# Mutating a nanobody against an archaeal thioredoxin

The target was a thiol-disulfide isomerase or thioredoxin from Natronoarchaeaceae, possibly just one domain of it: MTVTLKDFYADWCGPCKTQDPILEEIEEEWEDRFDLEKVNVDEQQDIANEYQVRSLPTLIVENEDGIVERFVGVTQREDIEDALESAGA

The starting binder was a 113-residue nanobody: QVQLQESGGGLVQAGGSLRLSCAASGNDFVSLRDGWYRQAPGKEREFVAAIYYGGSTDYADSVKGRFTISRDNAKNTVYLQMNSLKPEDTAVYYCASGFDTYWGQGTQVTVSS

The two are predicted to dock like this:
Amino acid sequence: MTVTLKDFYADWCGPCKTQDPILEEIEEEWEDRFDLEKVNVDEQQDIANEYQVRSLPTLIVENEDGIVERFVGVTQREDIEDALESAGA
Amino acid sequence: QVQLQESGGGLVQAGGSLRLSCAASGNDFVSLRDGWYRQAPGKEREFVAAIYYGGSTDYADSVKGRFTISRDNAKNTVYLQMNSLKPEDTAVYYCASGFDTYWGQGTQVTVSS
């Protein structure tokens, strides 16, 4: 099962900077168990529209079957890890 | 939860100006689209103005050239500058955030002749 965590952000988004170190810790510990995709909404507006991103940061956990979980705003490590496990990572 | 607090409404003479503010509580997210809507007595709520994260704006035809939407990202606050007010602008004005996901309580604007 290919599991992707999409992190929708922008350079001007203060809360996104709070989210970044949390994601870095998860990526370090989970290694190749999932793919982290950083999506800059200023550069990739079509992707942000496709996922109906309305606020930043938005985290989307998905696998081959589709979206498993969506988080709006700064999200704590435990909730993200639970979603990754639920997606098959 | 996101809470929106509107302010700046009131009574003003035709031709006058008002500035509405909408402050969002919390710093754990930023909205990609904020807007203002209004509802006059006996009418459906109608779109007034929107501002997008990239800075682009959109306005209802009835307010173009008179109203200006803006945003202060540091204060997480959206503004509506209303100039050259007309009696037909009388309504309860609502702010909306996150592509109309969150709504304020509304603030009354009354424009007298």

Residues are numbered sequentially along each chain, without an antibody numbering scheme. The site on the target consisted mostly of loop residues (W12, V41, D42, V53 to P57, G73 and V74), along with P15 in a helix and V72 in a strand. Every structure and effect described here was computed, and none was measured.

In the starting model, the binder's CDR1 residues V30 and L32 made backbone hydrogen bonds to target L56 and R54, respectively, while D28 and F29 lay against target V74 and S55. Y53 in CDR2 and F99 in CDR3 completed the interface. Each step mutated the running best, initially this starting design.

## Step 1: S31A/Y53L

S31A/Y53L was predicted to bind far more weakly than the running best. In CDR1, S31 had only grazed target R54 and S55, while binder Y53 had rested against target W12, V41 and D42. The double mutant, lacking both a hydroxyl and an aromatic ring, could not be placed reliably on the target. This step alone could not divide the blame.

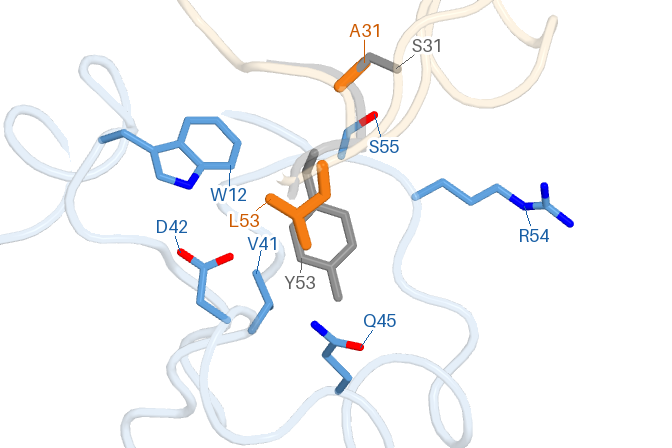
S31A/Y53L near target W12, V41, D42, R54 and S55, with old side chains in gray, new ones in orange and target residues in blue. These views use one predicted model apiece and draw its polar contacts as dashes; the text goes by what most predictions agree on, which may be fewer bonds.

## Step 2: L32W

The L32W change seemed to hurt predicted binding badly. Besides its backbone hydrogen bond, L32 had contacted target W12, V53, R54, S55 and L56. Tryptophan gave no dependable model of the complex, perhaps because its rigid double ring was too large for such an enclosed position.

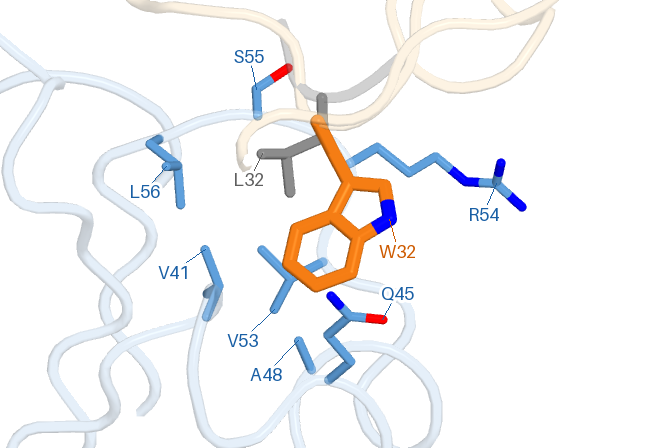
L32W with target V41, A48 and V53 to L56.

## Step 3: F29W/F99R

The predicted affinity of F29W/F99R trailed that of the running best. F29 had leaned on target S55 and F99 on target R54, but the mutant's placement was uncertain. An arginine beside R54 might be repelled, and tryptophan might crowd CDR1; neither effect was isolated.

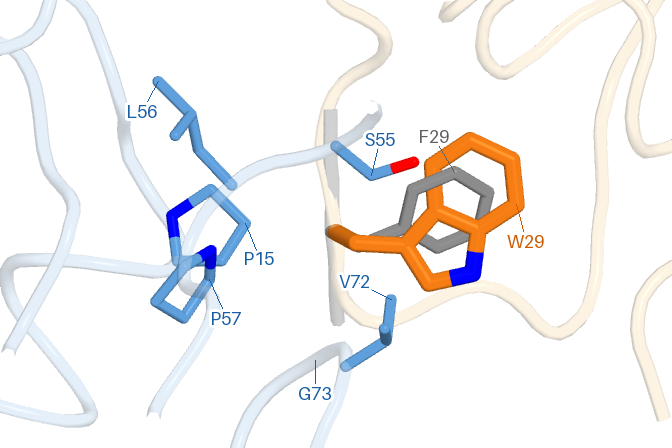
F29W with target P15, S55, L56, P57, V72 and G73.

## Step 4: Y53L

Y53L alone weakened predicted binding. The tyrosine had covered target W12, V41 and D42, and with leucine no trustworthy arrangement emerged. The loss was smaller than in step 1, suggesting that S31A had added damage of its own there.

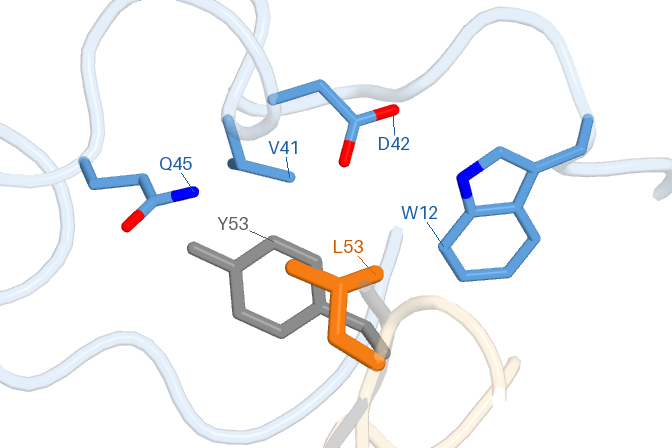
Y53L with target W12, V41, D42 and Q45.

## Step 5: G98Q

The G98Q change was predicted to help, and it became part of the running best. In CDR3, glycine had only brushed target R54 and S55. Glutamine lay against S55 and formed a hydrogen bond to it. Its amide probably supplied a polar partner that glycine, with no side chain, could not offer.

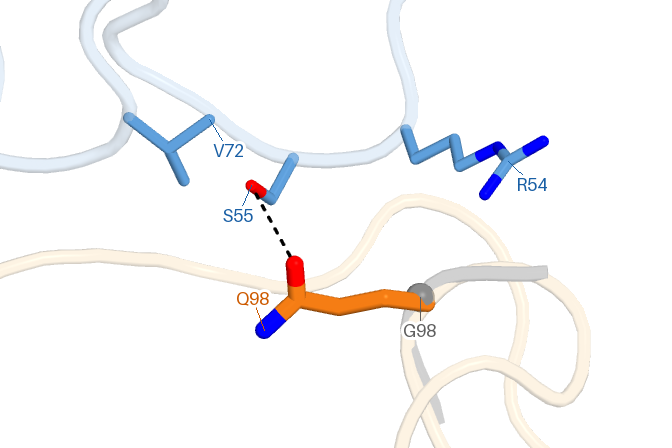
G98Q with target R54, S55 and V72.

## Step 6: Y53R

The modelled affinity of Y53R fell below that of the running best, now the G98Q design. In that design, binder Y53 contacted target W12 and V41 and hydrogen-bonded to the V41 backbone. Arginine, which can stack against aromatic rings, kept only W12. Losing the hold on V41 may explain the drop.

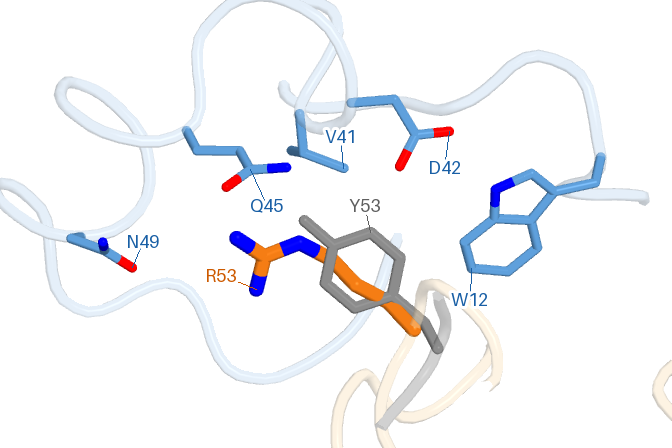
Y53R with target W12, V41, D42, Q45 and N49.

## Step 7: F99W

F99W lowered predicted binding relative to the running best. Both rings rested on target R54, and binder D100 even gained a salt bridge to that arginine. The contacts did not explain the loss.

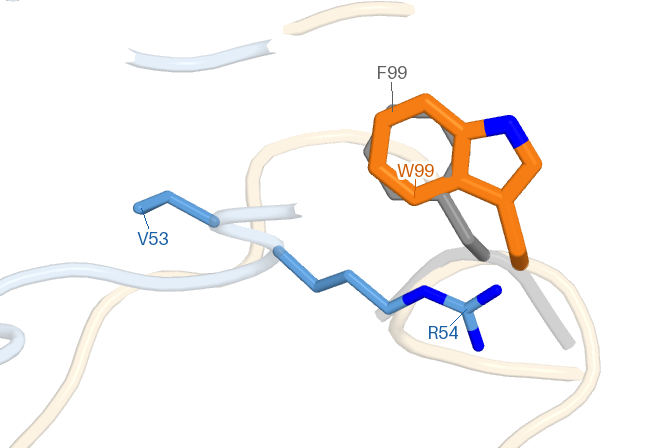
F99W with target V53 and R54.

## Step 8: S31G

The S31G change was computed to be very harmful. Although serine made only glancing contact with target R54 and S55, the glycine variant had no reliable bound position. S31 sat between the two residues that hydrogen-bonded to the target's backbone, so it may have helped hold that stretch in shape, which would also fit step 1.

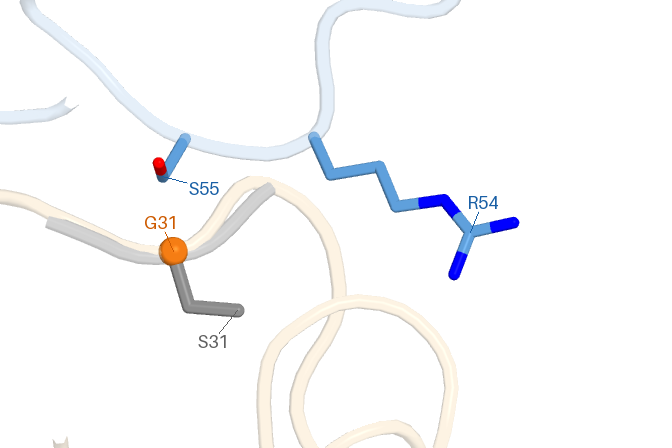
S31G with target R54 and S55.

## Step 9: Y53L

The expected affinity of Y53L, now tried alongside Q98, again trailed that of the running best. Leucine gave up the tyrosine's contacts with target W12 and V41, including the hydrogen bond, and merely skimmed target L56. Binder L32 also lost touch with W12. Leucine apparently lacked the reach to cover this patch.

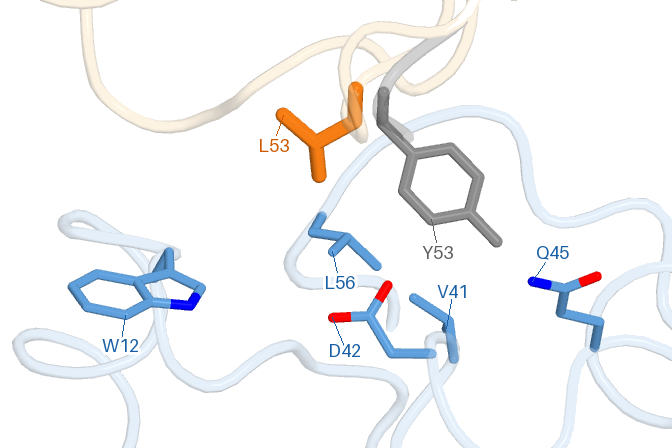
Y53L with target W12, V41, D42, Q45 and L56.

## Step 10: L32T

L32T sharply weakened predicted binding. Leucine had fitted among target W12 and V53 to L56, whereas the threonine variant could not be positioned with confidence. A smaller, more polar side chain probably left this partly hydrophobic space underfilled.

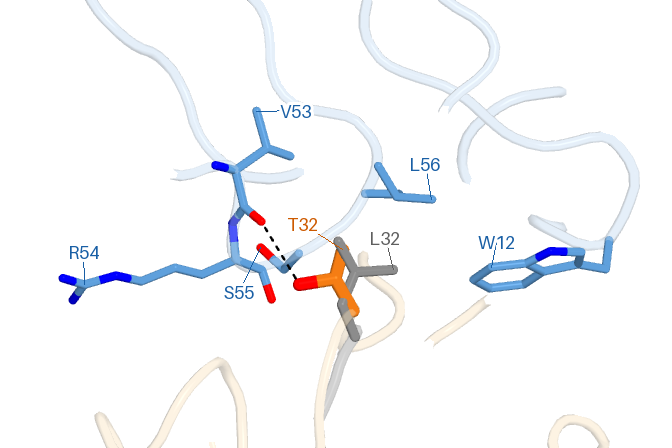
L32T with target W12 and V53 to L56.

## Step 11: Y53E/T101I

The Y53E/T101I change seemed to hurt predicted binding. Glutamate still touched target W12, but it lost V41 and brought a negative charge close to target D42. In CDR3, isoleucine replaced the hydrogen bond from T101 to target R54 with simple packing. Binder V30 also lost its packing against target L56. Either mutation could have been responsible.

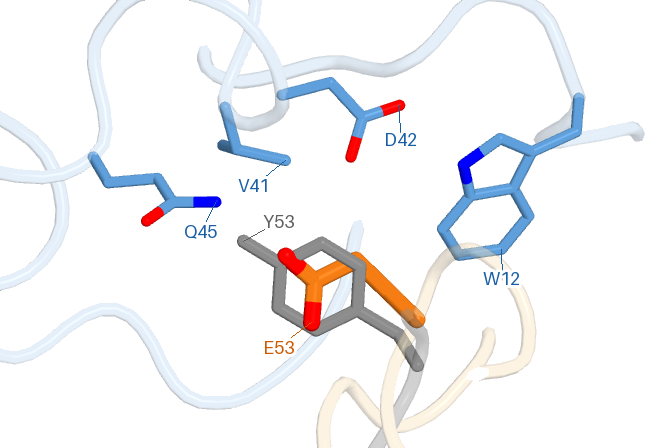
Y53E with target W12, V41, D42 and Q45.

## Step 12: F99L

The computed affinity of F99L was lower than that of the running best. Leucine still lay against target R54, while binder L32 lost contact with target S55. With tryptophan also disfavored, phenylalanine may have offered the right size of flat surface for the arginine, though the contacts gave little evidence.

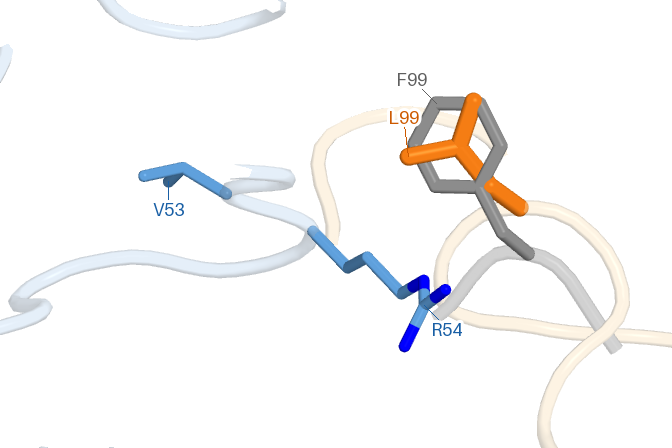
F99L with target V53 and R54.

## Step 13: F29L/L32W

F29L/L32W left predicted binding far below the running best. F29 by now only skirted target P15, S55, L56, P57 and G73, whereas L32 retained its close contacts. No convincing complex emerged. L32W had done comparable harm alone, so little could be learned about F29L.

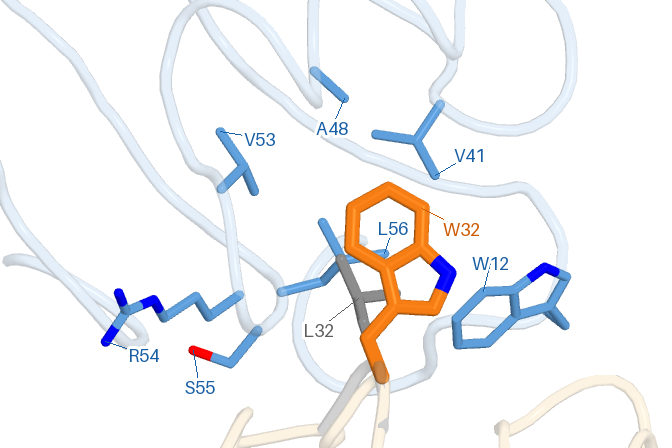
L32W with target W12, V41, A48 and V53 to L56.

## Step 14: L32Y/Y53T

The L32Y/Y53T change was predicted to hurt greatly. It replaced both the leucine beside target W12 and V53 to L56 and the tyrosine that hydrogen-bonded to target V41. The mutant's placement was unreliable, and crowding at binder position 32 could not be separated from lost reach at position 53.

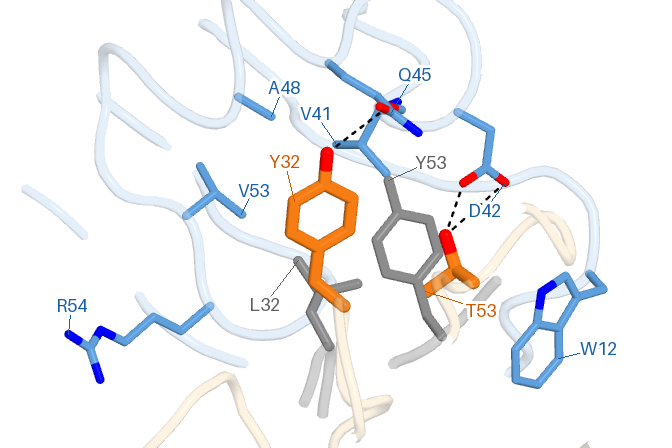
L32Y/Y53T with target W12, V41, D42, A48, V53 and R54.

## Step 15: V30Q

The predicted affinity of V30Q fell short of the running best. Valine had nestled against target W12, C13, P15 and L56. Glutamine preserved the backbone hydrogen bond to L56 but packed only against W12. This nonpolar patch seemed to prefer a compact hydrophobic side chain to a long polar one.

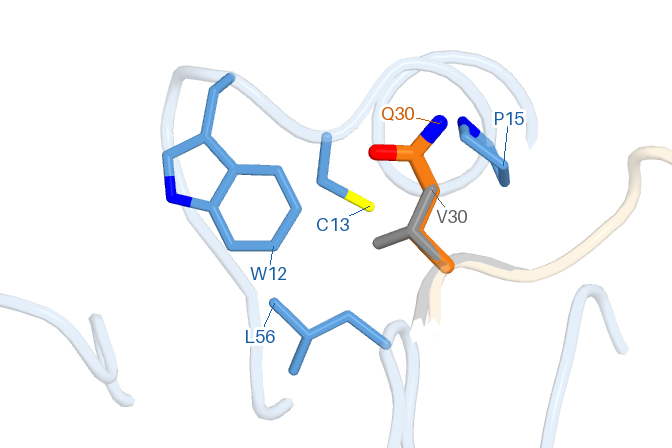
V30Q with target W12, C13, P15 and L56.

## Step 16: L32Y

L32Y alone greatly reduced predicted binding. Leucine's fit against target W12 and V53 to L56 again gave way to an uncertain placement. This mutation could therefore account for step 14 by itself and, like tryptophan, suggested that a large aromatic ring did not fit here.

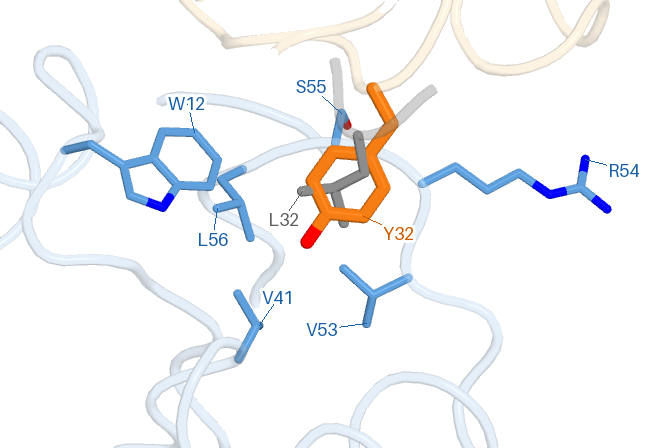
L32Y with target W12, V41 and V53 to L56.

## Step 17: F29P

The F29P change seemed to help predicted binding, and it joined G98Q in the running best. Where phenylalanine had made only light contacts, proline settled against target S55 and V72. Binder D28 gained packing against target P15 and G73, and exchanged its backbone-to-backbone hydrogen bond with V74 for another hydrogen bond to that residue's backbone. Binder V30 lost its packing with target C13 and L56. Proline restricts backbone motion, so it may have steadied CDR1 in a shape that fitted better overall.

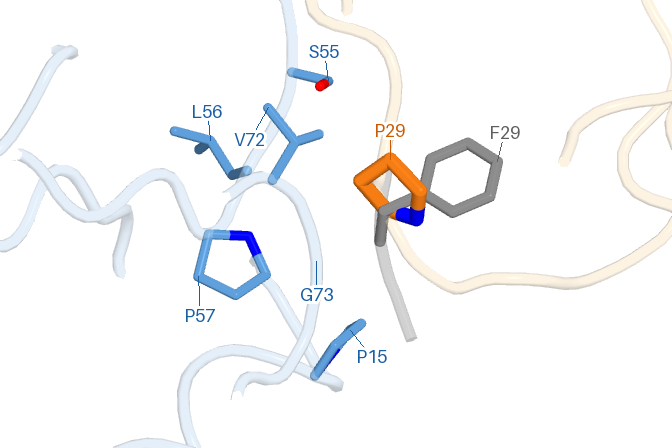
F29P with target P15, S55, L56, P57, V72 and G73.

## Step 18: L32I/Y53R

The predicted affinity of L32I/Y53R exceeded that of the running best, and both mutations were kept. Isoleucine retained leucine's contacts with target V53 to L56 and the backbone hydrogen bond to R54, while trading W12 for V41. Binder Y53 by now contacted only target W12, as did the arginine replacing it.

Y53R had been unfavorable in step 6, but this time the tyrosine had no hold on V41 to lose, and I32 reached that residue instead. This may explain the difference, although neither mutation was tested alone on this background.

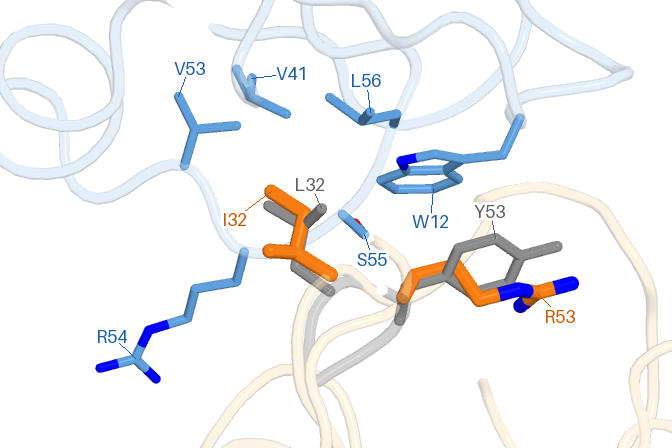
L32I/Y53R with target W12, V41 and V53 to L56.

## The final design

The best design overall carried F29P/L32I/Y53R/G98Q: QVQLQESGGGLVQAGGSLRLSCAASGNDPVSIRDGWYRQAPGKEREFVAAIYRGGSTDYADSVKGRFTISRDNAKNTVYLQMNSLKPEDTAVYYCASQFDTYWGQGTQVTVSS

It was predicted to bind far better than the starting design, with a confidently modelled interface.

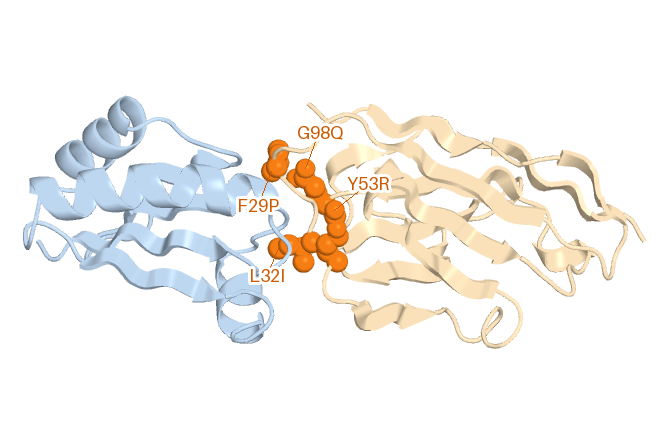
The whole final complex, with the target in pale blue, the binder in pale orange and the side chains that differ from the start as orange spheres.

## What this target wants from a binder

The predictions favored a CDR1 that ran along the target's R54 to L56 loop, held by backbone hydrogen bonds from binder positions 30 and 32. Position 32 suited a medium aliphatic side chain: leucine, or isoleucine when paired with binder R53. Position 30 favored valine against target W12 and P15, and serine was best retained at 31. Proline at 29 fitted against target S55 and V72, while binder D28 held on to target V74.

In CDR3, the predictions favored glutamine at 98 to hydrogen-bond with target S55. Target R54 was surrounded in the final model by the ring of F99, a salt bridge from D100 and a hydrogen bond from T101. In CDR2, position 53 favored a side chain able to lie against target W12, either tyrosine or, in the final context only, arginine.

The predictions most strongly disfavored tryptophan, tyrosine or threonine at binder position 32 and glycine at 31. They also went against glutamine at 30, leucine at 53, and tryptophan or leucine at 99. Placing like charges next to target D42 or R54 looked unwise too, although that evidence came only from double mutants.